Engineer: The target is a DNA-binding helix-turn-helix protein: MAEIYKTDYIEIKKIMAEKEIKTIKELAEKTGINRNTLSNILNGKVQPSSDVMEKLVFSLEIPPEKAGRIFFSLILRTA
The starting antibody Fv is: VH: QVQLVQSGAEVKKPGASVKVSCKASGYTFTDHDIHWVRQAPGQGLEWMGYIDPKNGNTKYNEKFRGKATMTSDTSASTAYMELSSLRSDDTAVYYCARSGDDSQGFDYWGQGTTVTVSS VL: DIVMTQSPSTLSASVGDRVTITCKASQDILDDLAWYQQKPGKAPKLLISDADTLESGVPSRFSGSGSGTEFTLTISSLQPDDFATYFCQQLMGESLTFGQGTKLEIK

Modelled complex:
């Protein structure tokens, strides 16, 4: 059965604050990700691709266990 | 060149409905959300919601949930907004606008459609 | 909803003046802010996106700054064509709210 994942964008914003990244433009520069893509991730409209997730994890120095909780925090299941 | 052309002015009685169209040209219609913005006479701008033409997904400002219905026809490159159960305080200019390529700002706007609701 | 508060509501100024319009957000919106110009009977025109990025074709006398909760639009030397109403809009929240507008009038 396919599972639907959601990104915990609130936690991404907290990490940005800890790293003193104050704008989406600055995050785009640090990650190389398109600014509009980041805006859509941070407002919950878009689930990032695996490539985008890797860039976020690398640039924000997210530990692997925490990355799993951030990008796969919602699993929609009927059981 | 990018252009959004809206349907003409409407005069309606209370309780009626109206459907405003917004025809897009000069770009790939499914690449940009279409937003709807209201401006009552002498008032500011009020965001109503958007439709994503790629998949038909909508998001509404809660104030307009149940009042406005946003749809699109990708084969006609046209977005629609229907207002139901019109009241006199629905009198306003209604704009369609698209989201931009490199930012979320609304880079192109329709000319506006005046809806007047009077007995 | 994120509330956007503009000040002043009305600004009287002369051609050649430097004018500043302020927009405050009720919560942190990073740089997800746009500025629009609207003349009577016309659709709004996007001036600035991402708080500080000038849209193509917009005169360089317009500039934007700020991040977080406080933002400014500045016109360095006011021209006759600049008398209009200006709106900010936040693009971070679920509802994409506008400020109430600032009317810029000739003194």
């Amino acid at each position: 059965m396919a599972e639907i994942y959601k990104t915990d964008y609130i936690e991404i914003k907290k990490i940005m604050a800890e790293k003193e990244i104050k704008t989406i433009k600055e995050l785009a520069e640090k990650t190389g990700i398109n600014r509009n893509t980041l805006s859509n991730i941070l407002n919950g409209k878009v689930q990032p691709s695996s490539d985008v997730m890797e860039k976020l994890v690398f640039s924000l120095e997210i530990p692997p266990e925490k990355a799993g909780r951030i990008f796969f925090s919602l699993i929609l299941r009927t059981a | 060149q990018v252009q959004l052309v809206q349907s003409g002015a409407e005069v309606k009685k209370p309780g009626a409905s109206v459907k405003v169209s917004c025809k897009a040209s000069g770009y790939t219609f499914t690449d940009h959300d279409i937003h709807w913005v209201r401006q009552a006479p002498g008032q500011g701008l009020e965001w109503m919601g958007y439709i994503d033409p790629k998949n038909g997904n909508t998001k509404y400002n809660e104030k307009f949930r149940g009042k406005a219905t946003m749809t699109s026809d990708t084969s006609a490159s046209t977005a629609y907004m229907e207002l139901s159960s019109l009241r006199s305080d629905d009198t306003a200019v209604y704009y369609c606008a698209r989201s931009g390529d490199d930012s979320q700002g609304f880079d192109y706007w329709g000319q506006g459609t005046t809806v007047t609701v009077s007995s | 909803d994120i509330v956007m508060t503009q000040s002043p509501s009305t600004l009287s100024a002369s051609v050649g003046d430097r004018v500043t319009i302020t927009c405050k957000a009720s919560q942190d919106i990073l740089d997800d802010l746009a500025w629009y110009q609207q003349k009577p009977g016309k659709a709004p025109k996007l001036l600035i996106s991402d708080a500080d990025t000038l849209e193509s074709g917009v005169p360089s006398r317009f500039s934007g700054s700020g991040s977080g909760t406080e933002f400014t639009l500045t016109i360095s030397s006011l021209q006759p064509d600049d008398f209009a109403t200006y709106f900010c809009q936040q693009l971070m929240g679920e509802s994409l709210t506008f400020g109430q507008g600032t009317k810029l009038e000739i003194k």

Analyst: All structures and outcomes here are a structural model's predictions, plausible but unmeasured.

Engineer: Numbering sequentially along each chain, light-chain L30 rests against target M16, T23 and I24. Is L30I expected to increase affinity?

Analyst: No; a large decrease is expected. No reliable pose emerges, so there are no contacts to explain it, though branching next to the backbone may fit poorly here. The starting design remains the template, which each trial modifies.

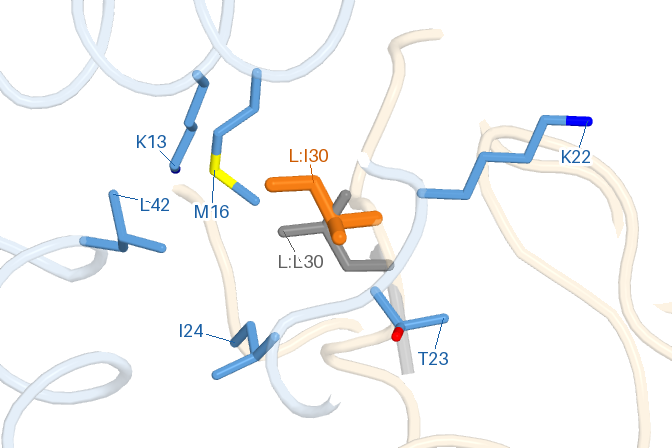
Light-chain L30I near target M16, T23 and I24, with the old side chain gray, the new one orange and target residues blue. The close-ups each come from a single predicted structure, whose polar contacts are dashed; a bond that most other predictions lack is treated as absent in the text.

Engineer: Heavy-chain S103 grazes target N36, heavy-chain Q104 contacts S39 and N40, and light-chain D32 meets I24, R35 and S39. How would you classify S103P, Q104W and D32I together?

Analyst: Affinity-reducing, by prediction. P103 makes no stable contact, W104 hydrogen-bonds to target S39, and I32 keeps only I24. Losing the salt bridge to R35 may hurt, but no swap is isolated.

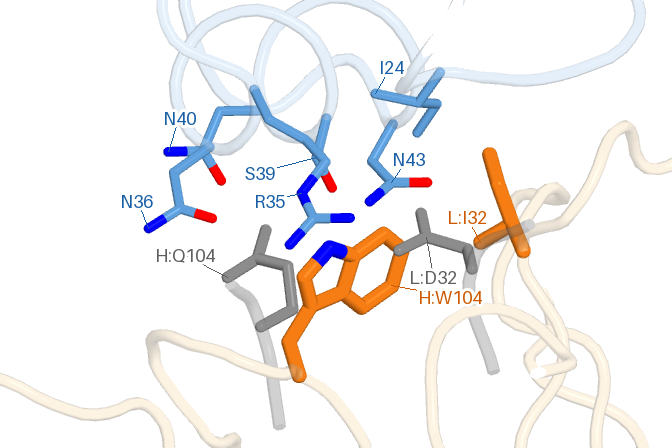
Heavy-chain Q104W and light-chain D32I near target I24, R35, S39 and N40.

Engineer: Heavy-chain Q104 lies against target S39 and hydrogen-bonds to N40. What does Q104K alone do to affinity?

Analyst: It is predicted to raise it. Lysine still lies against S39 and now hydrogen-bonds to it, while light-chain T53 gains a hydrogen bond to target K25. A long, flexible donor may reach the serine hydroxyl more easily. Q104K joins the template.

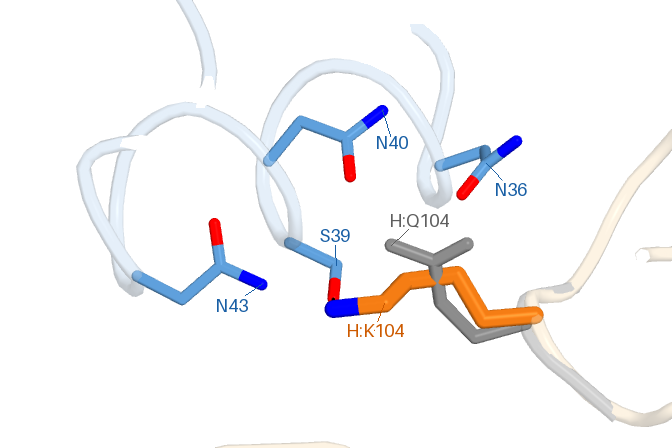
Heavy-chain Q104K near target N36, S39 and N40.

Engineer: The next trial reverts that S39 contact with heavy-chain K104Q, adding light-chain L30Y by target M16 and light-chain D32I by R35. Is affinity expected to increase?

Analyst: No; a large decrease is expected. Q104 hydrogen-bonds to target N36, Y30 adds contact with K13, and I32 cannot form the R35 salt bridge. Both trials containing D32I suffer, suggesting that the acid matters, though neither tests it alone.

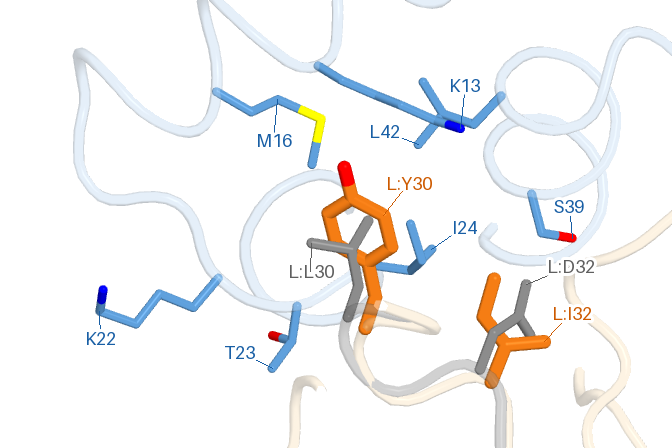
Light-chain L30Y and D32I near target K13, M16, I24 and S39.

Engineer: Heavy-chain H32 has no lasting target contact, while light-chain D50 forms a salt bridge with target R35. Classify the variant with H32N and D50V.

Analyst: Affinity-enhancing in the model, so both enter the template. Valine gives up the salt bridge but still leans on R35. With light-chain D31 and D32 already pairing with that arginine, another acid may be dispensable. H32N could also contribute indirectly.

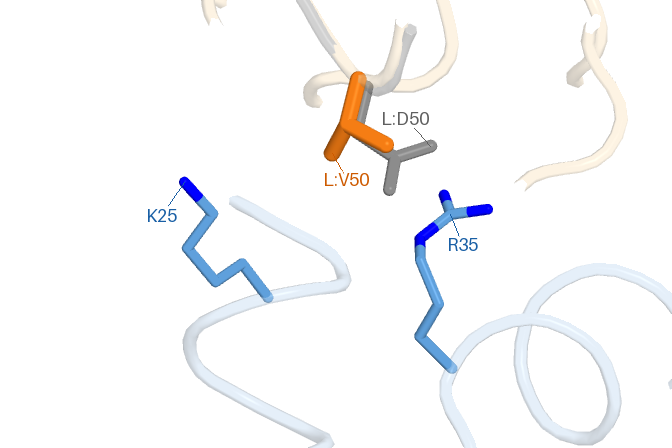
Light-chain D50V near target K25 and R35.

Engineer: Heavy-chain G105 has no stable contact, light-chain L30 touches target M16, T23 and I24, and light-chain D32 pairs with R35. What do G105A, L30M and D32E do?

Analyst: Nothing meaningful; predicted affinity holds steady, and the template stays. A105 remains uninvolved, and E32 preserves the aspartate's interactions. M30 reaches target K13 and K22, but both it and light-chain M92 leave I24, so gains and losses may cancel.

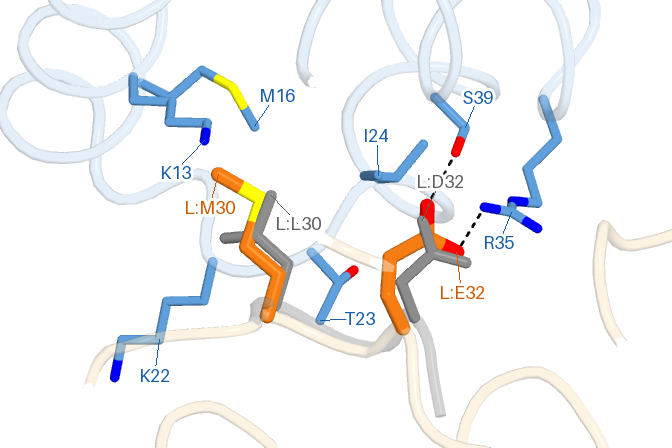
Light-chain L30M and D32E near target M16, I24, R35 and S39.

Engineer: In the template, heavy-chain K104 hydrogen-bonds to target S39 and N40, light-chain L30 sits against M16, and light-chain T53 brushes K25. Should K104R, L30V and T53S increase affinity?

Analyst: No; a large decrease is expected. The antibody docks differently, with V30 against target K14 and A17 and S53 out of steady contact. R104 hydrogen-bonds to target N43 but approaches K13, where like charges may repel. Which swap drives the shift is unclear.

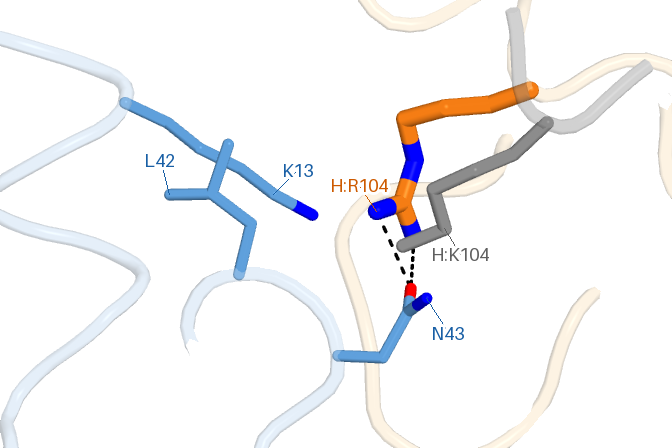
Heavy-chain K104R near target K13, L42 and N43, with the old binder laid onto the new pose.

Engineer: Heavy-chain Y50 lies against target K45, and light-chain L30 against M16, T23 and I24. How do you classify Y50D with L30T?

Analyst: As strongly affinity-reducing in the prediction, with no dependable pose. Aspartate could in principle pair with lysine, but both swaps remove nonpolar surface, and threonine branches near the backbone as isoleucine does. Either could be responsible.

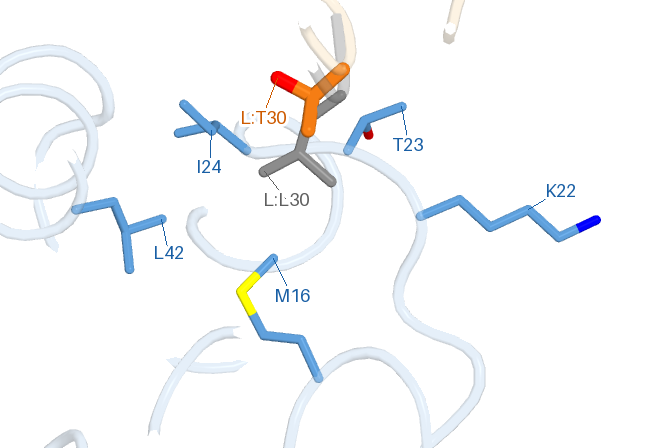
Light-chain L30T near target M16, T23 and I24.

Engineer: What does light-chain L30M do by itself, on that same target patch around M16?

Analyst: Modelled affinity stays about level, so the template keeps leucine. Methionine retains the patch and extends to target K13, K22 and L42. Like leucine, it is nonpolar and unbranched at its first side-chain carbon, which may be why it is tolerated. The extra contacts bring no evident benefit.

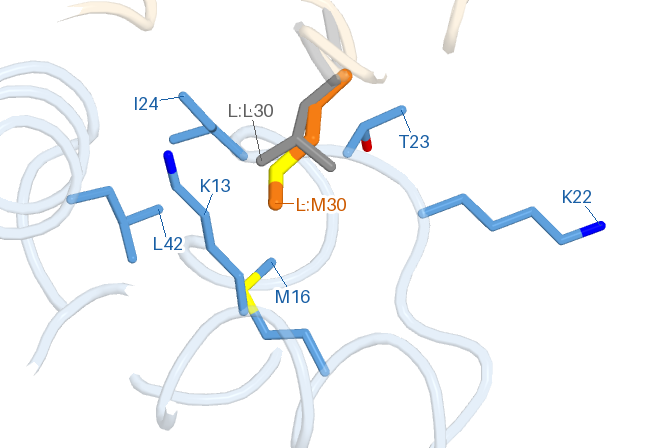
Light-chain L30M near target K13, M16, K22, I24 and L42.

Engineer: Light-chain E94 hydrogen-bonds to target Y9. Is E94D expected to increase affinity?

Analyst: No; a decrease is expected. Aspartate keeps the charge but has no consistent contact, probably because it is a carbon shorter. Heavy-chain K104 also loses its packing against target S39, and light-chain M92 against I24.

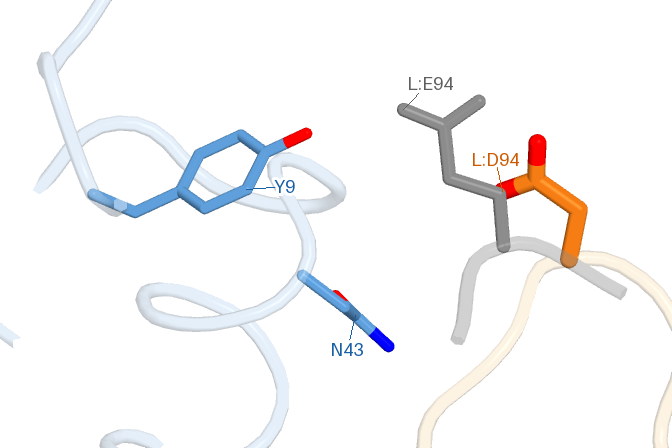
Light-chain E94D near target Y9 and N43.

Engineer: Light-chain M92 nestles against target I24. Classify the M92Y variant.

Analyst: Predicted to be sharply affinity-reducing. Y92 hydrogen-bonds to target K13, N43 and the L42 backbone, but leaves I24. Light-chain E94 loses target Y9, and heavy-chain K104 its packing on S39. The rigid ring may disturb neighboring contacts by more than its new bonds repay.

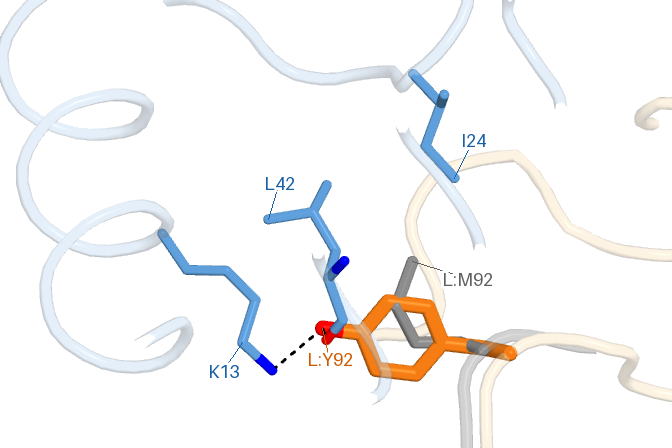
Light-chain M92Y near target K13, I24 and L42.

Engineer: Heavy-chain S103 skims target R35 and N36, and light-chain L30 covers the M16 patch. Light-chain D31 pairs with target R35 and hydrogen-bonds to the I24 and K25 backbone. What do S103N, L30R and D31M do?

Analyst: They greatly lower predicted affinity, leaving no trustworthy pose. Methionine cannot reproduce the aspartate's polar network, and arginine would bring positive charge near target lysines. Both are plausible causes, but neither is isolated.

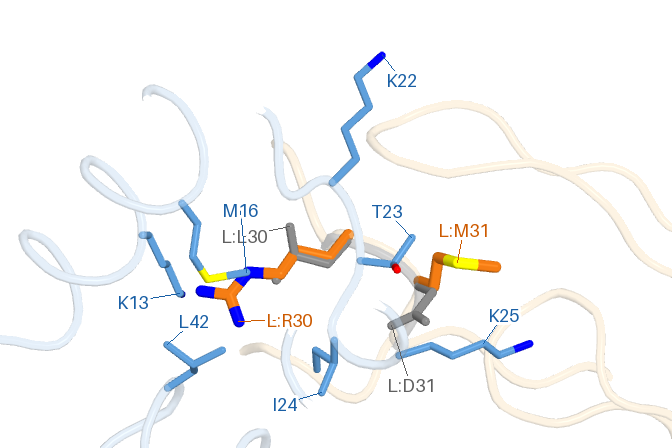
Light-chain L30R and D31M near target K13, M16, I24 and K25, with the variant laid onto the template's pose.

Engineer: Light-chain D52 forms a salt bridge with target K25, light-chain L91 grazes S39 and N43, and light-chain M92 meets I24. Are D52T, L91D and M92F expected to increase affinity?

Analyst: No; a steep drop is expected. T52 loses the salt bridge, D91 hardly reaches target S39, and F92 settles against K13, L42 and N43. Target K45 loses heavy-chain D33 and Y50 and ends up near the like-charged heavy-chain K104. The disruption seems to spread across both chains.

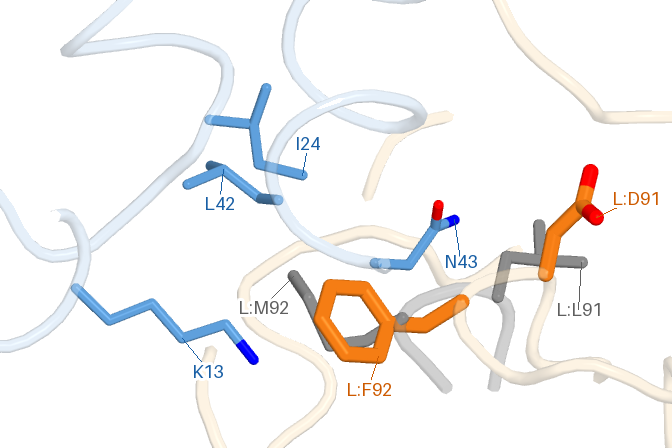
Light-chain M92F and L91D near target K13, I24, L42 and N43.

Engineer: Heavy-chain K104 bonds to target S39 and N40, while light-chain L30 and M92 share target I24. How would you classify K104W, L30Y and M92Y combined?

Analyst: Strongly affinity-reducing, as computed. The model finds no convincing placement, perhaps because the rings crowd the interface. M92Y fares badly alone, so this trial says little about the other swaps.

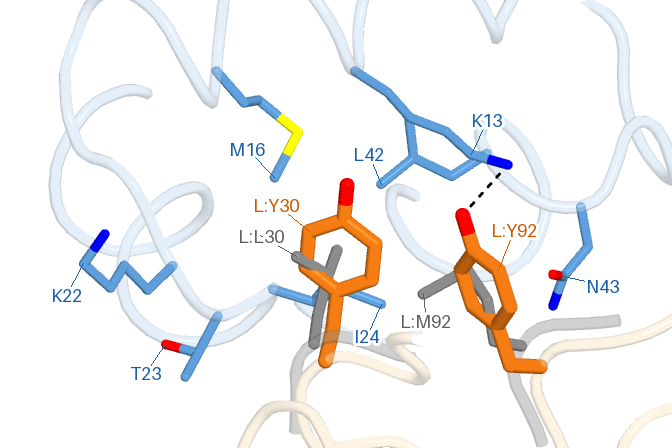
Light-chain L30Y and M92Y near target K13, M16, I24 and L42.

Engineer: Heavy-chain G105 lacks a steady partner, light-chain D32 contacts target I24, R35 and S39, and light-chain G93 brushes N43. What do G105A, D32E and G93T do?

Analyst: They raise predicted affinity, and all join the template. Their own contacts hardly change. However, the light-chain V50 backbone gains a hydrogen bond to target K25, light-chain M92 trades I24 for L42, and light-chain E94 trades Y9 for K45. Replacing glycines may steady the loops. G105A and D32E are neutral alongside light-chain L30M, which hints at a role for G93T without isolating it.

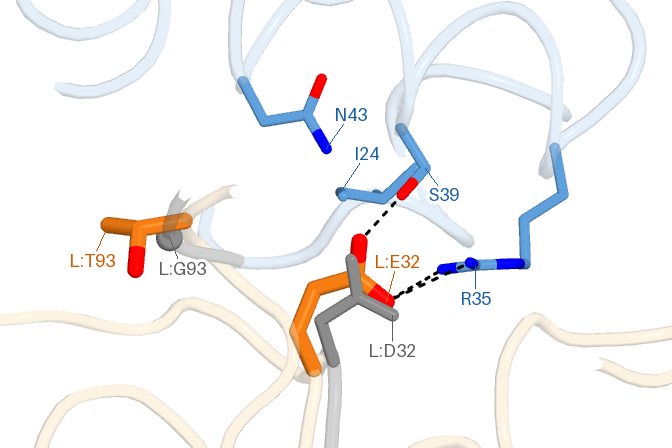
Light-chain D32E and G93T near target I24, R35, S39 and N43.

Engineer: Light-chain E32 now pairs with target R35, and light-chain E94 lies against K45. Should E32R with E94D increase affinity?

Analyst: No; a large decrease is expected, with the pose unresolved. Charge reversal would set arginine against arginine, probably turning attraction into repulsion. E94D, unfavorable alone on the earlier template, may add to the cost.

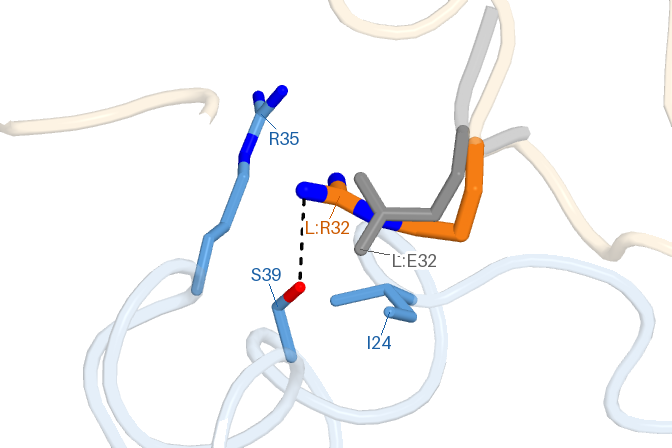
Light-chain E32R near target I24, R35 and S39.

Engineer: Classify light-chain E94R, which replaces the glutamate resting on target K45.

Analyst: Neutral in the prediction, so the template is unchanged. Arginine lies against target N43 and K45. Since opposite charges fare alike here, and the shorter aspartate does worse on the earlier template, reach may matter more than charge.

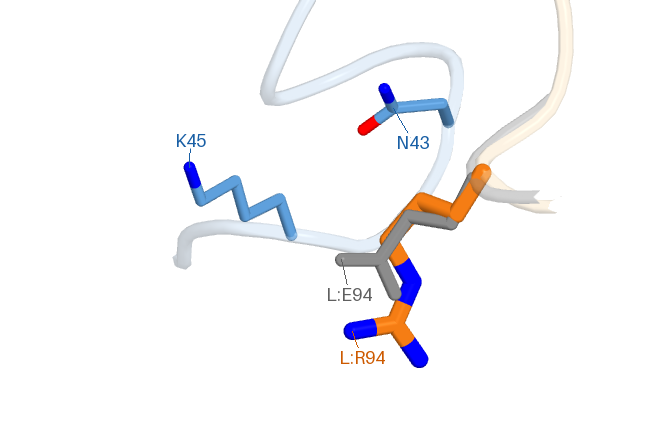
Light-chain E94R near target N43 and K45.

Engineer: Which design is best overall?

Analyst: The template carrying heavy-chain H32N, Q104K and G105A with light-chain D32E, D50V and G93T, which is predicted to bind far better than the start: VH: QVQLVQSGAEVKKPGASVKVSCKASGYTFTDNDIHWVRQAPGQGLEWMGYIDPKNGNTKYNEKFRGKATMTSDTSASTAYMELSSLRSDDTAVYYCARSGDDSKAFDYWGQGTTVTVSS VL: DIVMTQSPSTLSASVGDRVTITCKASQDILDELAWYQQKPGKAPKLLISVADTLESGVPSRFSGSGSGTEFTLTISSLQPDDFATYFCQQLMTESLTFGQGTKLEIK

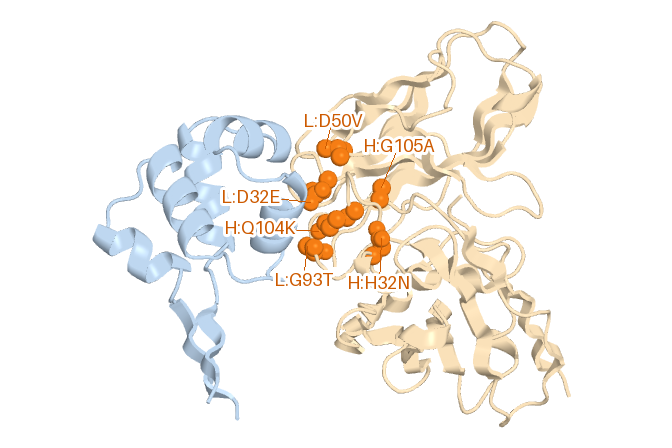
The final complex, with the target pale blue, the binder pale orange and side chains that differ from the start as orange spheres.

Engineer: What does this target want from a binder?

Analyst: The predictions favor acids placed against its basic residues: light-chain D31 and E32 at R35, light-chain D52 at K25, and heavy-chain D33 at K45, with heavy-chain Y50 packing alongside. That rests on contacts and combined swaps, as none of these is changed alone. Not every salt bridge seems necessary, since valine serves at light-chain 50.

They also favor lysine at heavy-chain 104 for hydrogen bonding to target S39. On the light chain, they prefer leucine or methionine at 30 against target M16, flexible methionine at 92, and a long side chain at 94. Alanine at heavy-chain 105 and threonine at light-chain 93 are favored together with light-chain E32.

They disfavor, on the light chain, branching near the backbone at 30, aromatic rings at 92, shortening 94, and combinations that remove the acids at 31 or 32. Extra contacts alone are a poor guide, especially when making them displaces existing ones.